# Designing an antibody Fv against RsfS

The target is ribosomal silencing factor RsfS from Mesoaciditogaceae.

Target sequence: MSTLRKICDEILKEEDPNLVLLKMKGLSYLTDYFVIVTANSNVNMRSIRDRILEILKAANHHVIFYDKGDDHDWMIIDAGEMVIHIFTKQAREFYDIESLWSDTDRLDPKEV

Starting heavy (H:) and light (L:) chains, each numbered sequentially: VH: EVQLQQSGTVLARPGASVKMSCEASGYKGISLVMHWVKQRPGQGLEWIGAINRKKGITSYIQKFKGKAKLTAVTSTTSVYMELSSLTNEDSAVYYCTLMSIILDIFYWGQGTLVTVSA VL: EIVLTQSPVTLSVTPGDSVSLSCRASRDISPFLHWFQQTSHESPRLLIKYRRNLHSGIPSRFSGSGSGTDFTLSINSVETEDFGMYFCQQVRNILVTFGGGTKLEIK

Predicted starting complex, target first:
């Protein structure tokens, strides 16, 4: 099971994560995948972040940077080949980042 | 290459309203958040607010709520800012800027000079 | 609202000097801090993104450091084209703010 699949499976344990997985088409050195999830509170955001970080650590997967602390409406984890975005609902609606790839294939999290 | 073209200099009287535009070229079919920034002569940069061009959702800093109104036309890349109840304090250069903290995109328009005088 | 406080307000130097400009945030914003340069009659130009990452095309004499609430822009060996205004910007949340700026001027 890929590290990406393990992360998606962990996120899907949330009550209403609105998980979206985007393939970046491999055209940029920035990243290959976006993982986008909605958290219901700042505490929930930190919990999701920490669980994802543990999965990456267990897989010996390098983390370039991640948001520390609290009081975020948007956290990221940059793991190189994937970037995980954790939003509050309000911030997710405002930034609407998944619509930037409306013609990009949206991946099924259970098939990666 | 992305370019942000802003509308031209505006001369206005106190109490009037002005509407200025910002149009992105070289960047098509993508919904991005357009930000607006005010700069008075010799002063720093003030963020006014931003609009999601596709959904029309806006956010303003408290100082500019009721002063500035951002709108977008979904069929174009143009965003508009209207400033109402103008005073001398509104005399400034107004920049639009296209920022995507995810796509590493940072572009600024050339600015629109607004001069409010009696 | 997150407040950014820049210091000094004005810094007078001669070409060749090395300088550091400070930006302090009212709360933790790491890594969501950017640095911009503005010379006369031009729109601001991005120098440093995410507190320390040099933007494409920016000379290596510019560097950024810091975390949490305290951030620094450094210019190693100031050149004549570097004189102008420098602003920090936070993008931690929807409400974006700028610092008041530091004017770098020739002595």

All structures and binding effects here are computed predictions, not experimental measurements.

## Candidate 1: H:Ala50Tyr, L:Ser30Ala, L:Arg92Lys

With these replacements, the Fv is predicted to bind more weakly than the starting design, which remains the current lead. They add a ring to CDR-H2, remove a hydroxyl from CDR-L1 and keep a positive charge in CDR-L3. Neither design can be placed reliably on RsfS, so contacts cannot explain the difference.

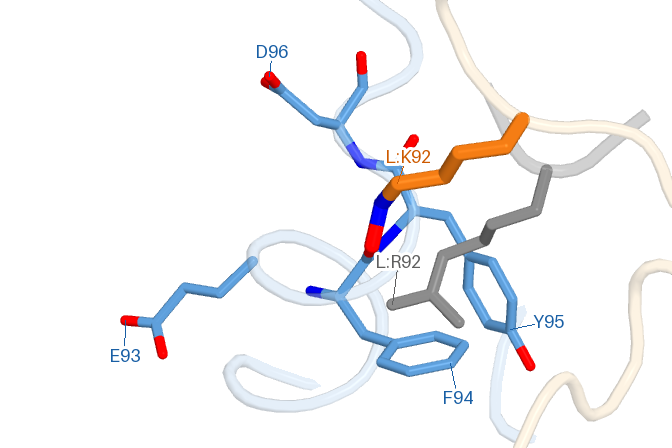
L:Arg92Lys with target Glu93, Phe94, Tyr95 and Asp96; close-ups show old side chains in gray, new ones in orange and target residues in blue. The close-ups each come from a single predicted structure, whose polar contacts are dashed; some don't hold up in repeat predictions, and the text doesn't count them.

## Candidate 2: H:Val33Thr, H:Ile102Gly, L:Phe32Leu

This combination is expected to reduce affinity and is dropped. It takes nonpolar surface away from CDR-H1, CDR-H3 and CDR-L1, possibly leaving less to bury, although the binding geometry is uncertain both before and after.

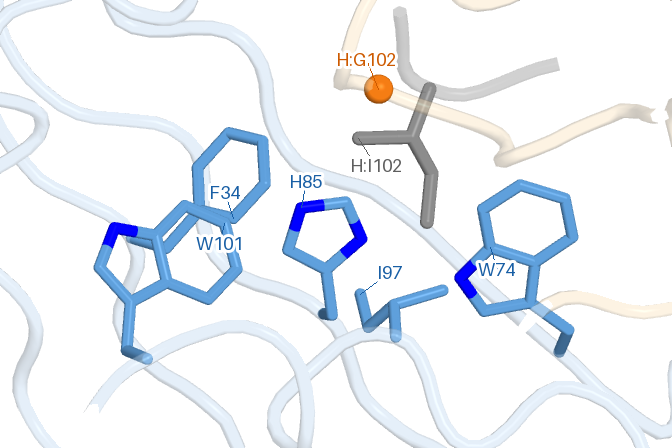
H:Ile102Gly with target Phe34, Trp74, Ile97 and Trp101.

## Candidate 3: H:Asn52Thr, H:Ser59Lys

These CDR-H2 replacements are predicted to be tolerated without benefit, so the starting design stays. One swaps an amide for a hydroxyl, and the other adds a positive charge. There is still no dependable model of what either touches.

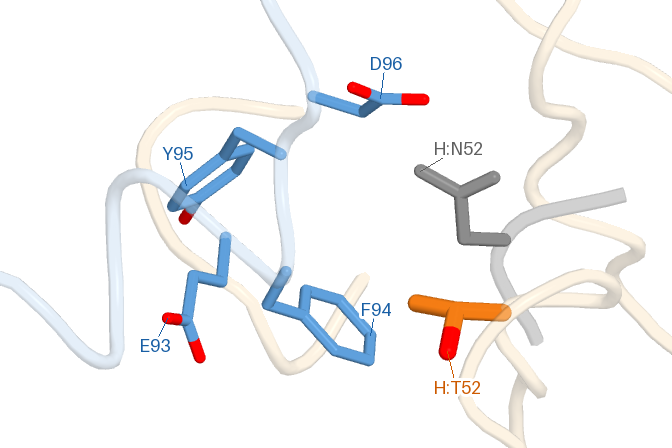
H:Asn52Thr with target Glu93, Phe94, Tyr95 and Asp96.

## Candidate 4: L:Arg92Phe

Phenylalanine at this CDR-L3 position is expected to enhance affinity, and the candidate becomes the current lead. The Fv now adopts a well-defined orientation, with L:Phe92 lying against target Asp71.

Arginine might seem the natural partner for an aspartate, yet neither it nor the lysine in candidate 1 yields a reliable complex. The shape and rigidity of the ring may matter more here than opposite charge.

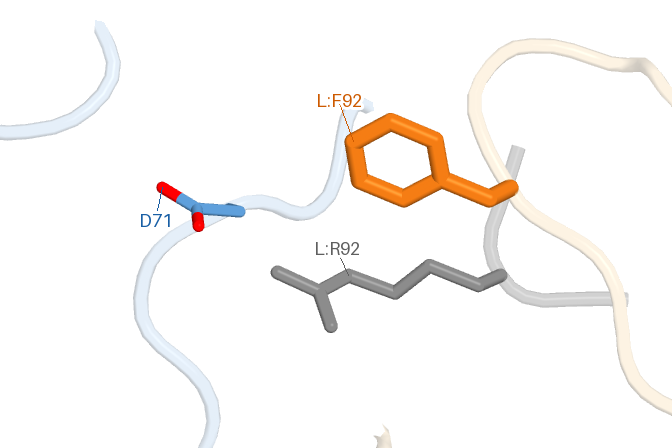
L:Arg92Phe with target Asp71.

## Candidate 5: H:Leu103Ala, L:Phe92Tyr

This pair is predicted to be damaging and is discarded. In the current lead, H:Leu103 of CDR-H3 rests on target Phe34, and L:Phe92 on target Asp71; the candidate has no clear binding mode. Alanine may be too short to pack, or the added hydroxyl may fit poorly, but the effects cannot be separated.

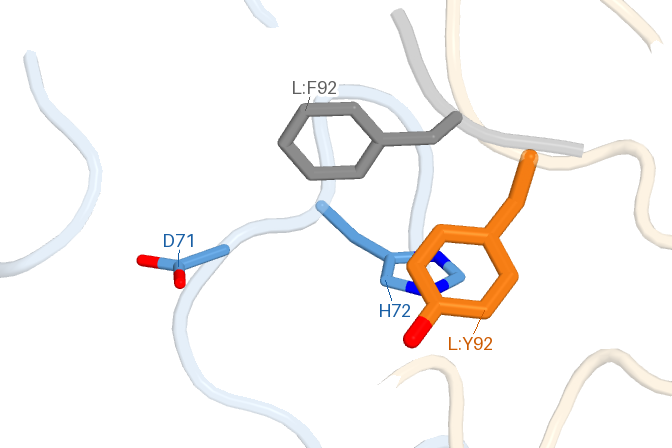
L:Phe92Tyr with target Asp71 and His72.

## Candidate 6: H:Leu32Tyr, H:Val33Phe, L:Ile94Trp

The Fv carrying these aromatic residues is predicted to bind far more weakly, and the current lead stands. Beforehand, H:Leu32 of CDR-H1 meets target Asp96 and Leu100, while H:Val33 and CDR-L3's L:Ile94 lie against target Phe94 and Tyr95. Afterward, no trustworthy arrangement emerges. Larger rings plausibly crowd a patch that aliphatic side chains already fill.

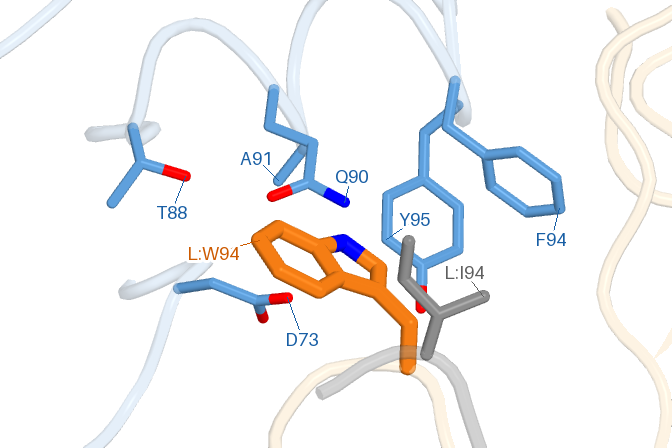
L:Ile94Trp with target Asp73, Ala91, Phe94 and Tyr95.

## Candidate 7: H:Lys55Arg, L:Phe32Tyr

Together, these replacements are expected to enhance affinity greatly, and both enter the current lead. In CDR-L1, L:Phe32 touches target Asp67 and His72; tyrosine gives up the histidine contact but adds a hydrogen bond to Asp67. In CDR-H2, H:Arg55 keeps lysine's packing and salt bridge with target Asp96, while losing its hydrogen bond to the target Glu93 backbone.

The Fv also shifts, bringing H:Ile102 onto target Ile97 and L:Ile94 onto target Ala91. Pairing a hydroxyl with a carboxylate is an attractive explanation, but neither replacement is tested alone.

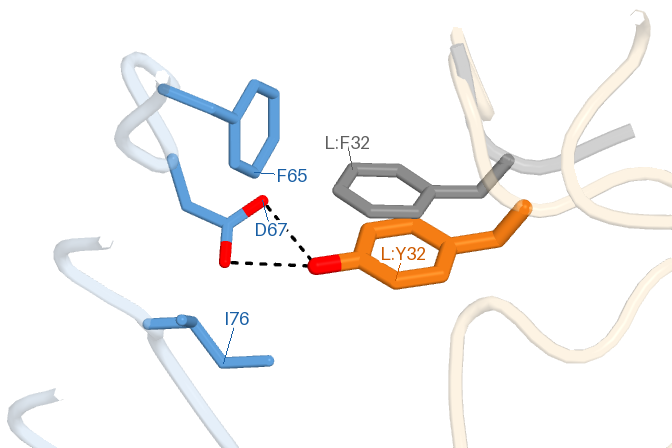
L:Phe32Tyr with target Phe65, Asp67 and Ile76.

## Candidate 8: H:Leu32Phe, H:Ile102Gly

These changes are predicted to be severely damaging and are not kept. In the current lead, H:Leu32 touches target Leu100, and H:Ile102 of CDR-H3 sits among target Phe34, Trp74, Ile97 and Trp101. The candidate's placement is uncertain. Glycine has no side chain to offer that hydrophobic cluster, a likely cost, though the phenylalanine may contribute too.

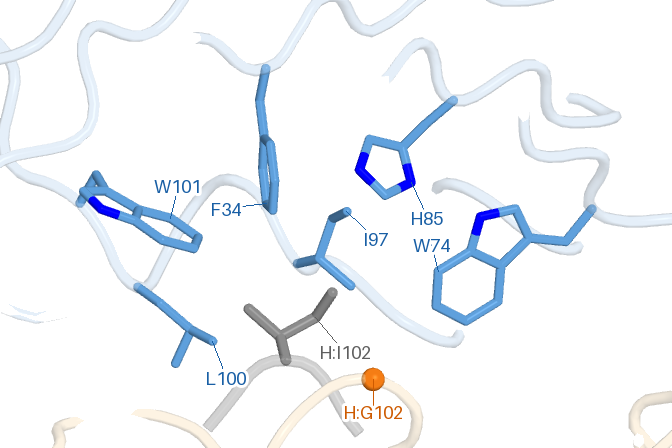
H:Ile102Gly with target Phe34, Trp74, Ile97 and Trp101.

## Candidate 9: H:Leu32Ser, L:Ile94Leu

This candidate is predicted to bind much more weakly and is set aside. H:Ser32 loses leucine's contact with target Leu100 and only grazes target Asp96. L:Leu94 still meets target Ala91, Phe94 and Tyr95, but the hydrogen bonds from the L:Ile94 backbone to target Asp73 and Tyr95 disappear.

The Fv moves, and H:Arg55 stops packing against target Asp96. Isoleucine's branch close to the main chain may help hold CDR-L3 in its hydrogen-bonding shape, although the serine could share the blame.

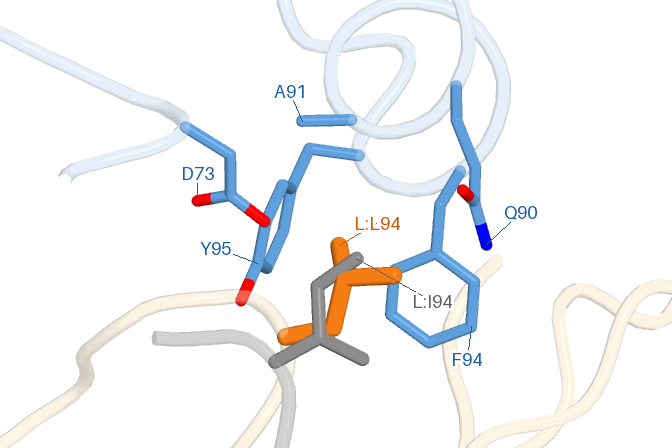
L:Ile94Leu with target Asp73, Ala91, Phe94 and Tyr95.

## Candidate 10: H:Asn52Phe, L:Ile94His

Introducing these rings is expected to reduce affinity sharply, so neither is retained. In the current lead, H:Asn52 of CDR-H2 hydrogen-bonds to the target Phe94 backbone, which a phenylalanine side chain cannot do. Histidine, flat and polar, probably substitutes poorly for L:Ile94 against target Ala91, Phe94 and Tyr95. The new complex is too uncertain to confirm either idea.

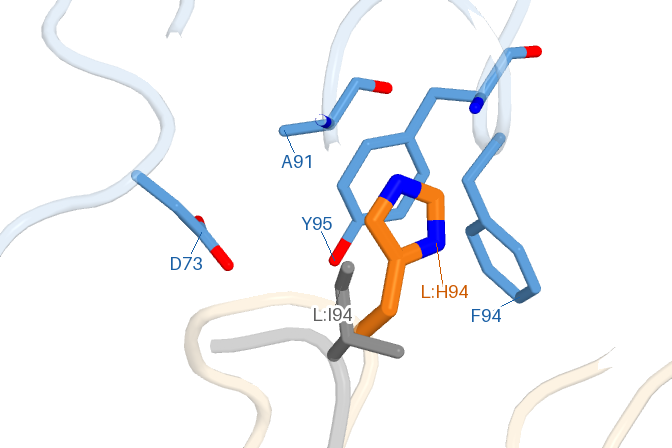
L:Ile94His with target Asp73, Ala91, Phe94 and Tyr95.

## Candidate 11: H:Leu32Ile, L:Ile94Trp

The pair is predicted to be highly damaging, leaving the current lead in place. It reshapes the side chain beside target Leu100 and enlarges the one beside target Phe94 and Tyr95, and no convincing complex results. Tryptophan also appears in candidate 6, suggesting limited room there without isolating the cause.

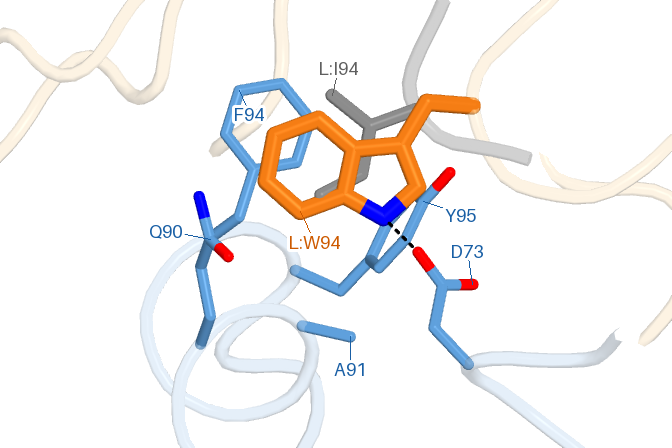
L:Ile94Trp with target Asp73, Gln90, Ala91, Phe94 and Tyr95.

## Candidate 12: H:Ser31Ala

Alanine here is expected to leave affinity about the same and is not adopted. Neither residue at this CDR-H1 position makes persistent contact with RsfS, so the hydroxyl appears dispensable.

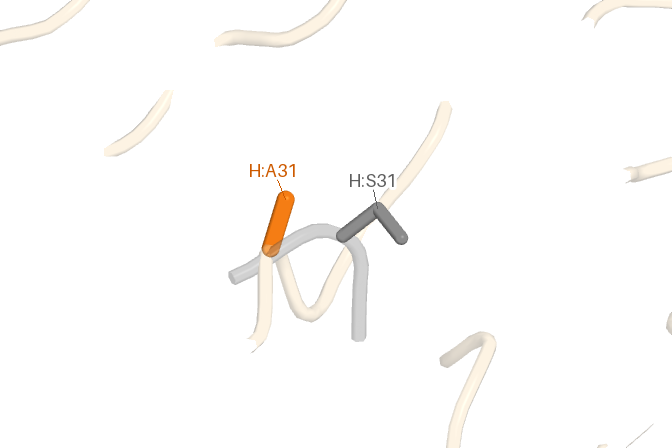
H:Ser31Ala, with no target residue near enough to draw.

## Candidate 13: H:Leu32Glu

Glutamate is predicted to be tolerated, with no gain to displace the current lead. Leucine's packing against target Leu100 gives way to glancing contact with target Ser99 and Leu100, so that packing seems to matter little. This points toward the accompanying replacements in candidates 6, 8, 9 and 11, although those place different residues at H:32.

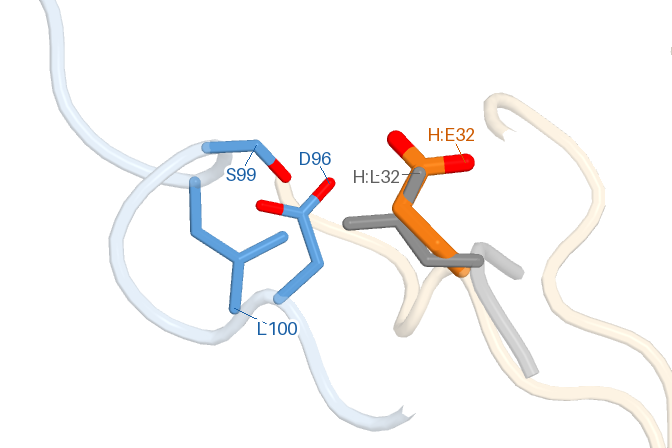
H:Leu32Glu with target Asp96, Ser99 and Leu100.

## Candidate 14: H:Ile30Lys, H:Ser31Ala, H:Lys54Arg

With these replacements, the Fv is predicted to bind more tightly and becomes the current lead. H:Lys30, like isoleucine, merely brushes target Leu100, and H:Ala31 makes no lasting contact. In CDR-H2, H:Lys54 hardly reaches target Asp96 and Ser99, whereas arginine forms a salt bridge with Asp96 and both packs against and hydrogen-bonds to Ser99. H:Asn52 also gains a hydrogen bond to target Asp96.

Arginine's broad guanidinium group can engage neighboring partners at once, which may explain the gain, though it is not tested separately.

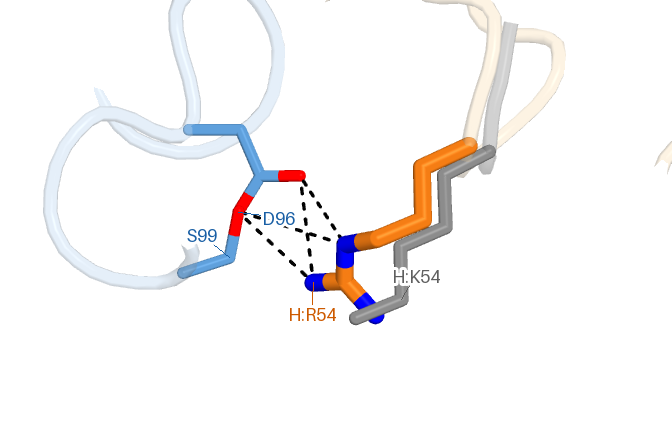
H:Lys54Arg with target Asp96 and Ser99.

## Candidate 15: H:Ser59Ala, H:Ser100Gln, H:Leu103Val

Predicted affinity is essentially unchanged by this set, which is not carried forward. H:Ala59 in CDR-H2 preserves serine's contact with target Phe94. In CDR-H3, H:Val103 meets target Leu100 as leucine does, and H:Gln100 reaches it where serine has no stable partner. H:Ala31 also settles against target Leu100, and H:Ala50 against target Phe94. Extra contacts need not improve predicted binding.

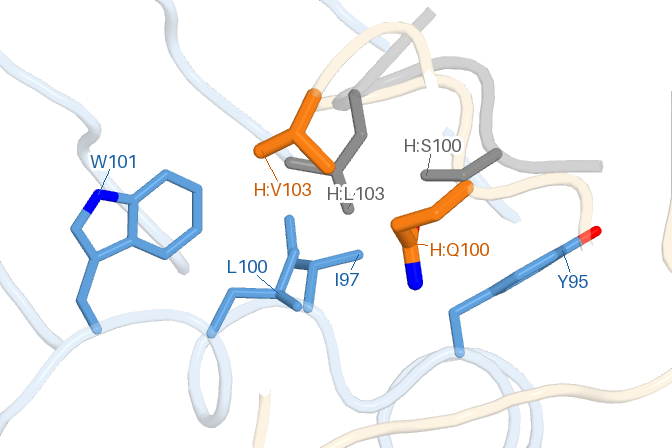
H:Leu103Val and H:Ser100Gln with target Tyr95, Ile97, Leu100 and Trp101.

## Candidate 16: H:Asn52His, H:Ile101Thr

These replacements are expected to reduce affinity greatly and are rejected. H:His52 keeps the hydrogen bond to target Asp96 and presses against it, but loses the bond to the target Phe94 backbone. Nearby, H:Arg54 loses its salt bridge and its packing against target Ser99, while H:Arg55 no longer rests on target Asp96.

The bulkier ring probably disturbs this polar network. Neither residue at H:101 steadily touches RsfS, though an indirect effect on CDR-H3 remains possible.

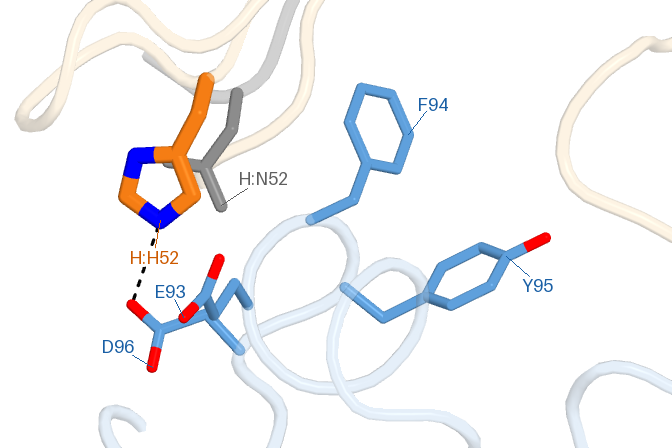
H:Asn52His with target Glu93, Phe94, Tyr95 and Asp96.

## What RsfS wants from a binder

Candidate 14 is the best design overall, predicted to bind far more tightly than the start. It carries H:Ile30Lys, H:Ser31Ala, H:Lys54Arg, H:Lys55Arg, L:Phe32Tyr and L:Arg92Phe.

Final sequences: VH: EVQLQQSGTVLARPGASVKMSCEASGYKGKALVMHWVKQRPGQGLEWIGAINRRRGITSYIQKFKGKAKLTAVTSTTSVYMELSSLTNEDSAVYYCTLMSIILDIFYWGQGTLVTVSA VL: EIVLTQSPVTLSVTPGDSVSLSCRASRDISPYLHWFQQTSHESPRLLIKYRRNLHSGIPSRFSGSGSGTDFTLSINSVETEDFGMYFCQQVFNILVTFGGGTKLEIK

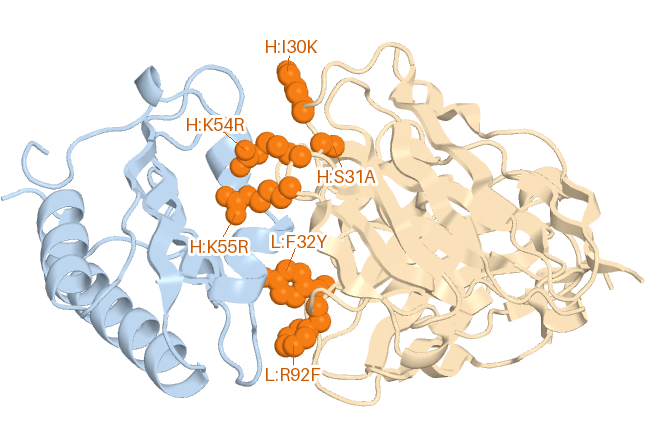
The final complex, with the target pale blue, the binder pale orange and side chains that differ from the start as orange spheres.

The predictions favor hydrogen-bond donors and positive charges facing the target's aspartates: H:Asn52, H:Arg54 and H:Arg55 at Asp96, L:Tyr32 at Asp67, and the unvaried L:Arg27 at Asp71. They also favor well-fitted nonpolar side chains: L:Phe92 against target Asp71 and His72, H:Ile102 among target Phe34, Trp74, Ile97 and Trp101, and L:Ile94 on target Phe94 and Tyr95, its backbone bonded to target Asp73 and Tyr95.

Positions H:31, H:32, H:59 and H:100 appear to allow some variation. On evidence from combined replacements, the predictions favor avoiding rings at H:52, glycine at H:102, and leucine, histidine or tryptophan at L:94.